Nanobody designs against a bacterial DUF3126 protein

A phenylalanine on one of the target's strands marks this site, with aliphatic side chains nearby and charged residues around them. The target is a bacterial DUF3126 domain-containing protein, possibly a single domain of it, and the binder is a nanobody of 122 residues. All structures and effects on binding described here are computed estimates, with no experiment behind them.

Target sequence: MNADEIKKLDNYFKTIFQNSALQVKARPKKDDSCEVYIRDEFLGIIYRDEDEDELSYNFSMAILDVDLEN

Starting nanobody: QVQLVESGGGLVQAGGSLRLSCAASGSFSHILAQGWYRQAPGKQRELVAVIARIGRKKYADSVEGRSTISSDNAKNTVYLQLSSLKPEDTAVYYCNAYILGDDGYPRAYEYWGQGTQVTVSS

The two are predicted to dock like this:
């Protein structure tokens, strides 16, 4: 994924979640995905999905039982 | 492909302290949560401490106030500092971790170490 894609996704996440602490970062060795952080804490992965000439992006975040405990 | 290796166990006198370490190695993307459990002879394995994302921590009542869990993400290592040790803290201590693979599938898997013995003498 190129720098322009990363920046667009970064702006989108900050906007849709209304949270400037969210960051979308490139994966140096994987060009089909990028990573989402909040204040340098890893949240999940955005996968680039190009199927039948349609481009979309899918965000996946593994949420553990321990993440849901108080 | 992922291995967890505990270290830092041993024999210590009551009132003493130990620092346990658990390093993750192998091929993976990110560690999402890490924990310590213990099992004394003839007892069930019990939680000691867990650390999750955004600095969330939980301690078992039996060690609260005398234990600290922490992580070093650069070294893929979790630590458990135990102080004011008691003979009832004698057990095999196991680390576990929930780790996201690097195969593109968005699922975390649970891994366990082989354990390290802690013996507290009176």
């Amino acid at each position: 994924m190129n720098a322009d894609e990363i920046k667009k996704l970064d702006n989108y996440f900050k906007t849709i979640f209304q949270n400037s602490a969210l960051q979308v970062k490139a994966r140096p060795k994987k060009d089909d995905s990028c990573e989402v952080y909040i204040r340098d804490e890893f949240l999940g992965i955005i996968y680039r999905d190009e199927d039948e000439d349609e481009l979309s992006y899918n965000f996946s975040m593994a949420i553990l039982d321990v993440d849901l405990e108080n | 492909q992922v291995q967890l290796v505990e270290s830092g166990g041993g024999l210590v006198q009551a009132g003493g302290s130990l620092r346990l370490s658990c390093a993750a190695s192998g091929s993976f993307s990110h560690i999402l949560a890490q924990g310590w459990y213990r099992q004394a002879p003839g007892k069930q394995r019990e939680l000691v401490a867990v650390i999750a994302r955004i600095g969330r921590k939980k301690y078992a009542d039996s060690v609260e106030g005398r234990s600290t869990i922490s992580s070093d993400n650069a070294k893929n290592t979790v630590y458990l500092q135990l102080s004011s040790l008691k003979p009832e803290d004698t057990a095999v201590y196991y680390c576990n971790a929930y780790i996201l693979g690097d195969d593109g599938y968005p699922r975390a898997y649970e891994y366990w170490g082989q354990g390290t013995q802690v013996t507290v003498s009176s």

Numbering runs sequentially along each chain and follows no antibody scheme. Each design is made from the best one so far, the incumbent, and compared with it. Substitutions are always in the binder.

His30Leu, in CDR1, comes out far behind the starting design in the prediction. The histidine hydrogen-bonds to the target's Glu35 and rests against its Phe42. With leucine, the model cannot place the binder reliably, so there are no new contacts to compare. Leucine has neither the flat ring nor the polar nitrogens, and either loss could matter. His30 stays.

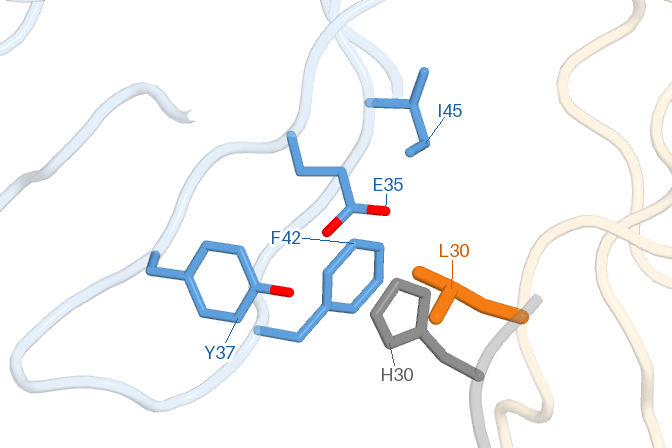
His30Leu near the target's Glu35, Tyr37, Phe42 and Ile45, with the old side chain in gray, the new one in orange and target residues in blue. Throughout, dashed lines are the polar contacts of just the one model drawn; a bond that most other predictions lack is treated as absent in the text.

Asp102Val, in CDR3, leaves the prediction about level. The aspartate's backbone hydrogen-bonds to the target's Lys30, whereas valine only grazes that residue. The acidic side chain seems to contribute little in this setting. The incumbent is unchanged.

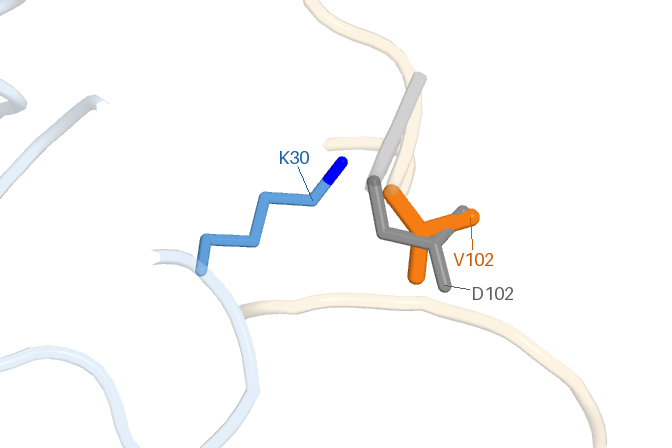
Asp102Val beside the target's Lys30.

Leu100Gln, also in CDR3, ties with the incumbent. Leucine lies against the target's Phe42, and glutamine keeps that contact while reaching Ile45. Elsewhere, binder Arg56 gains a hydrogen bond to target Asn70, and binder Asp102 a salt bridge to target Arg27. The additions bring no net predicted gain, perhaps because a polar amide is a mediocre partner for hydrophobic side chains. Leu100 is retained.

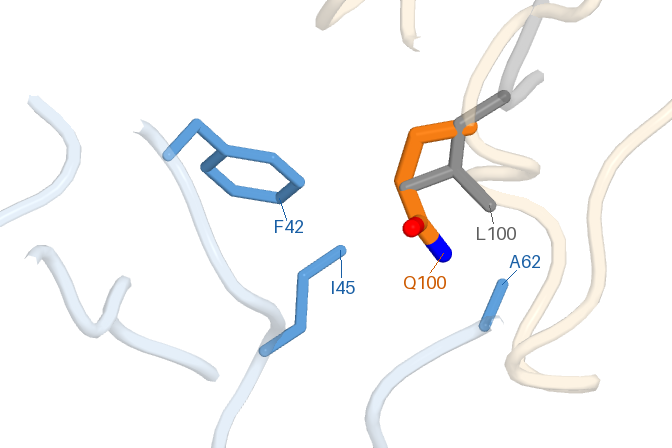
Leu100Gln with the target's Phe42, Ile45 and Ala62.

Tyr105Phe makes no appreciable difference to the prediction. Either ring only brushes the target's Tyr47 from CDR3, which suggests that the hydroxyl has little to do at the interface. The substitution is not adopted.

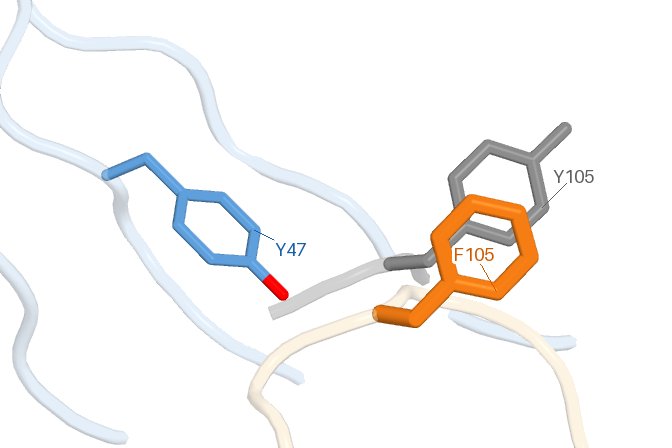
Tyr105Phe next to the target's Tyr47.

With Leu32Asp, in CDR1, the design falls far behind. Leucine sits against the target's Phe42, and the aspartate version yields no dependable model of the complex. A likely reason is the cost of taking a carboxylate out of water and placing it against a nonpolar surface. Leu32 remains.

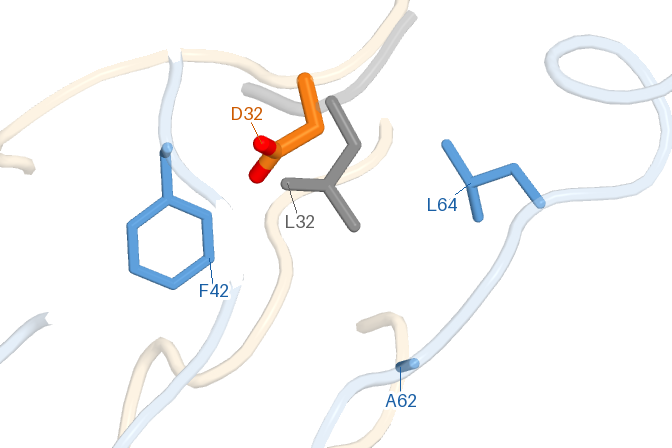
Leu32Asp with the target's Phe42, Ala62 and Leu64.

Leu100Pro comes out behind in the prediction. Proline still touches the target's Phe42, so the direct contact does not explain the drop. Nearby, binder Asp102 trades its backbone hydrogen bond to target Lys30 for a salt bridge to Arg27, while binder Arg56 picks up target Asp67. Since glutamine is tolerated here, proline's constrained backbone may be the problem. The starting design stands.

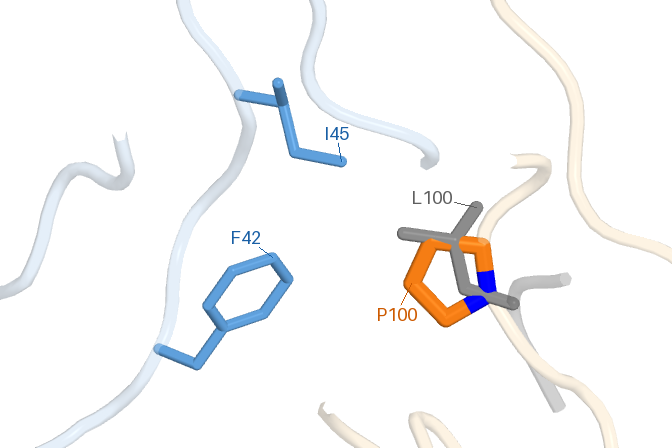
Leu100Pro with the target's Phe42 and Ile45.

Ile54Phe, in CDR2, moves the design ahead and becomes the incumbent. Isoleucine contacts only the target's Glu41, through packing and a backbone hydrogen bond. Phenylalanine keeps both and extends to Ile38 and Leu43, so the larger ring appears to cover hydrophobic surface that isoleucine cannot reach. In addition, binder Leu32 now meets target Leu64, and binder Arg53 hydrogen-bonds to the backbone of target Phe42.

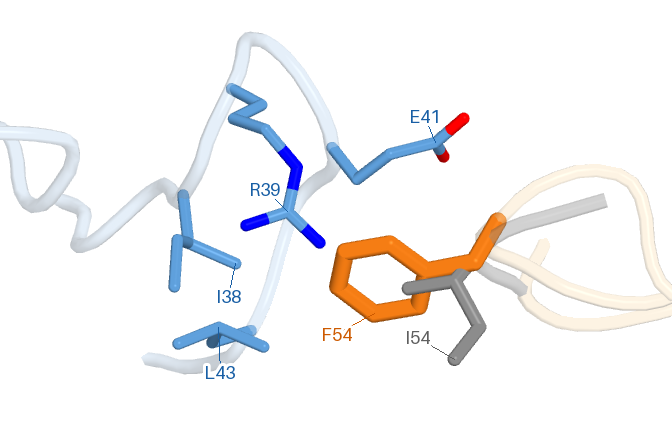
Ile54Phe among the target's Ile38, Arg39, Glu41 and Leu43.

Ser29Val in CDR1 and Tyr98Arg in CDR3, made together, come out ahead in the prediction, and both are carried forward. Serine hydrogen-bonds to the target's Arg27, whereas valine settles against Glu35, Phe42 and Ile45. Arginine preserves the tyrosine's contact with target Leu64 and adds a salt bridge to Asp65, a sensible use of a long side chain with a charged tip. Binder Asp102 now forms salt bridges with target Arg27 and Lys30, while binder His30 gives up its hydrogen bonds to target Glu35 and Tyr37. This design alone cannot divide the credit between the substitutions.

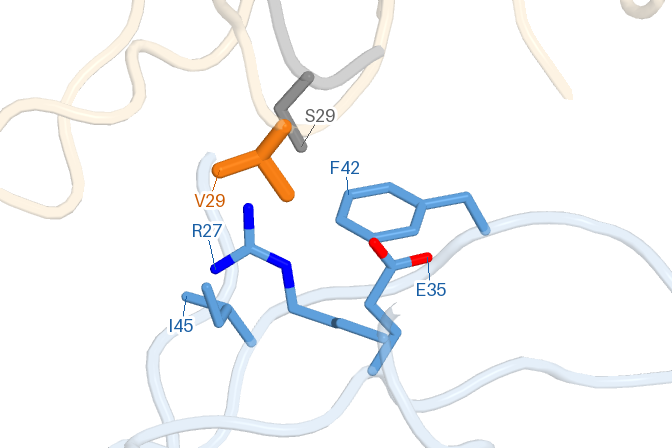
Ser29Val with the target's Arg27, Glu35, Phe42 and Ile45.

Pro106Gly, in CDR3, puts the design ahead and is kept. Proline presses on the target's Ser60, while glycine only skims Tyr47, Ser60 and Ala62. However, binder Gly104 gains a backbone hydrogen bond to target Tyr47, one that is present in the starting design but missing from the preceding incumbent. Glycine's small size and backbone freedom may let the loop lie more comfortably along the strand.

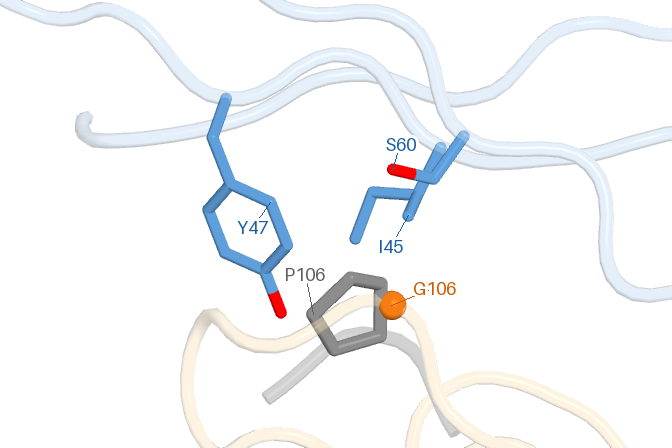
Pro106Gly near the target's Ile45, Tyr47 and Ser60.

Gly106Asn lands behind the new incumbent. Asparagine brings back the contact with the target's Ser60, but binder Gly104 loses its bond to target Tyr47 and binder Leu100 no longer packs against target Ile45. Together with the proline result, this suggests that a side chain here displaces more useful parts of the loop. Gly106 stays.

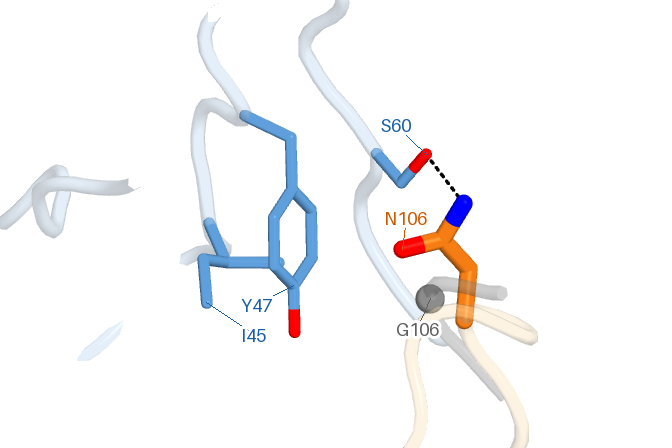
Gly106Asn near the target's Ile45, Tyr47 and Ser60.

His30Lys, combined with Arg53Tyr in CDR2, comes out behind in the prediction. Lysine keeps the histidine's contact with the target's Phe42. Arg53 hydrogen-bonds to the target backbone at Phe42, Leu43 and Ala62 and pairs with Asp67, whereas tyrosine offers only packing on Leu43 and Asp67 and a backbone hydrogen bond to the latter. Binder Phe54 also loses its hydrogen bond to target Glu41. Losing the arginine's network is a plausible cause, although the lysine may share the blame. Neither substitution is kept.

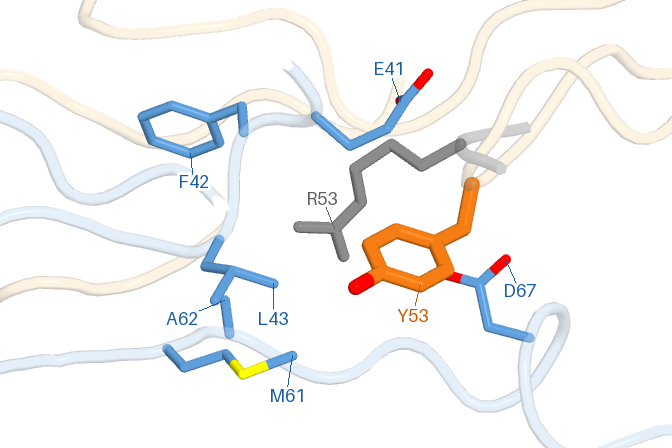
Arg53Tyr with the target's Glu41, Phe42, Leu43, Met61, Ala62 and Asp67.

The reversion Val29Ser drops the design far behind. Valine lies against the target's Phe42 and Ile45, while serine makes only a glancing contact with Arg27. Binder His30 regains its hydrogen bond to target Glu35, but binder Phe54 and Gly104 lose theirs to target Glu41 and Tyr47. This isolates the valine as important to the incumbent, probably because it seats CDR1 on the hydrophobic patch. Val29 is retained.

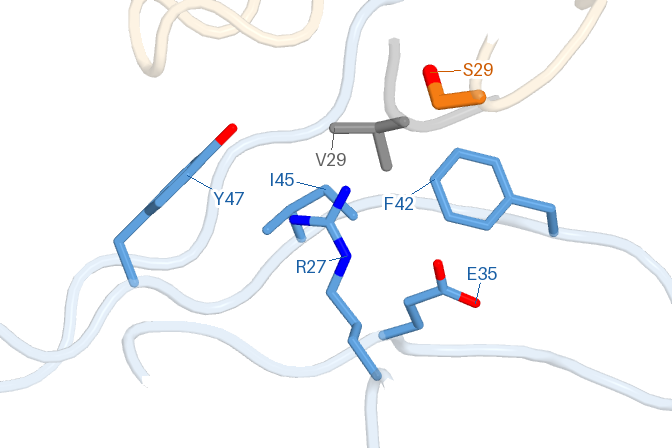
Val29Ser with the target's Arg27, Glu35, Phe42, Ile45 and Tyr47.

Gly55Asp, in CDR2, finishes about even with the incumbent. Both residues have only marginal contact with the target's Glu41, so the new charge presumably stays in solvent. The glycine is left in place.

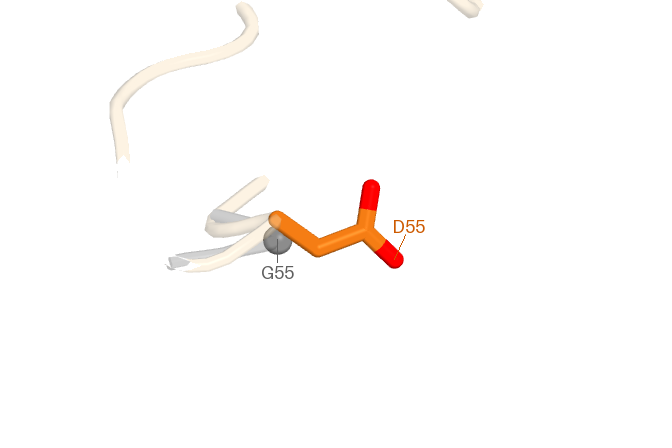
Gly55Asp, with no target residue close enough to be drawn.

Leu32Thr leaves the design behind in the prediction. Leucine spans the target's Phe42 and Leu64, but the shorter, more polar threonine reaches only Phe42. Binder Phe54 also slips off target Leu43, and new packing of binder Arg53 against target Met61 and Asp67 does not compensate. As with aspartate, the result points to a need for nonpolar bulk, and Leu32 stays.

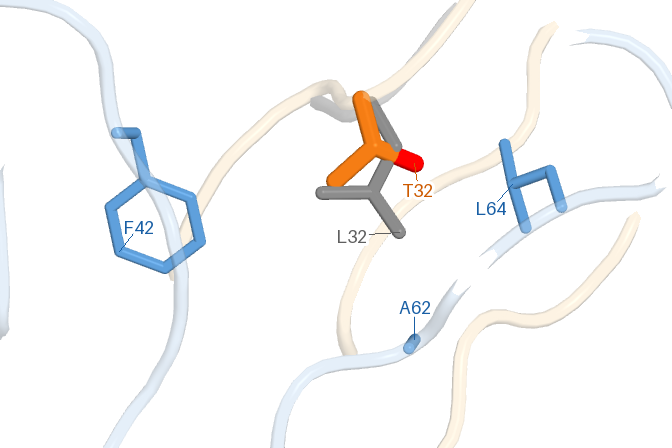
Leu32Thr with the target's Phe42, Ala62 and Leu64.

Asp102Ser comes out far behind. In the incumbent, the aspartate forms salt bridges with the target's Arg27 and Lys30 and a hydrogen bond with Tyr47. Serine holds no lasting contact, and binder Leu100 and Gly104 lose their interactions with target Ile45 and Tyr47. Valine is tolerated in the starting design, where these salt bridges are absent, so the carboxylate seems to matter once it engages the basic pair. Asp102 is kept.

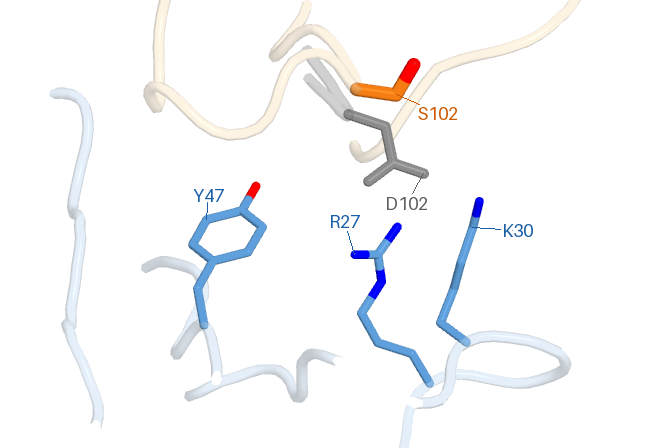
Asp102Ser with the target's Arg27, Lys30 and Tyr47.

Phe54Ile together with Arg98Ile trails the incumbent in the prediction. Ile54 retains the target's Glu41 but loses Ile38 and Leu43, and Ile98 retains Leu64 but cannot pair with Asp65. Binder Arg53 also loses its hydrogen bond to the backbone of target Phe42. The drop agrees with the earlier gain from Ile54Phe alone, but the share due to position 98 is unresolved. Neither substitution is adopted.

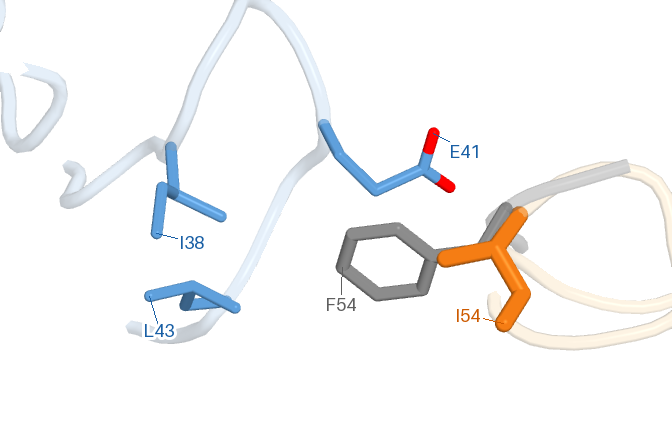
Phe54Ile with the target's Ile38, Glu41 and Leu43.

The best design overall carries Ser29Val, Ile54Phe, Tyr98Arg and Pro106Gly. It comes out far ahead of the start in the prediction, and its interface is modeled with confidence.

Final nanobody: QVQLVESGGGLVQAGGSLRLSCAASGSFVHILAQGWYRQAPGKQRELVAVIARFGRKKYADSVEGRSTISSDNAKNTVYLQLSSLKPEDTAVYYCNARILGDDGYGRAYEYWGQGTQVTVSS

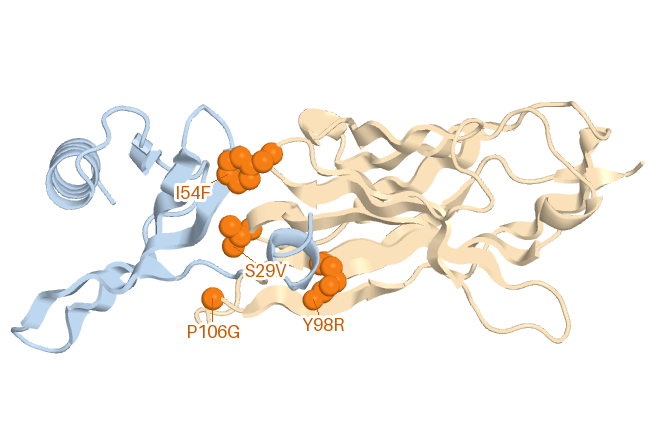
The final complex, with the target in pale blue, the binder in pale orange and the side chains that differ from the start as orange spheres.

The predictions favor a binder that covers the target's Phe42 and its hydrophobic neighbors. On the binder, that means valine at position 29 against Phe42 and Ile45, leucine at 32 reaching Leu64, and an aromatic ring at 54 over Ile38 and Leu43. His30 and Leu100 complete the cover, with glutamine tolerated at 100 in the starting design.

Around this patch, the models favor complementary charges. Binder Asp102 faces the target's Arg27 and Lys30, binder Arg53 meets the target backbone and Asp67, and binder Arg98 pairs with target Asp65, although neither arginine is tested alone. Glycine is preferred at binder position 106, while the substitutions tried at 55 and 105 change little. The predictions argue against short polar or acidic residues on the hydrophobic patch, leucine at 30, proline at 100, proline or asparagine at 106, and removing the charge at 102 once its salt bridges have formed.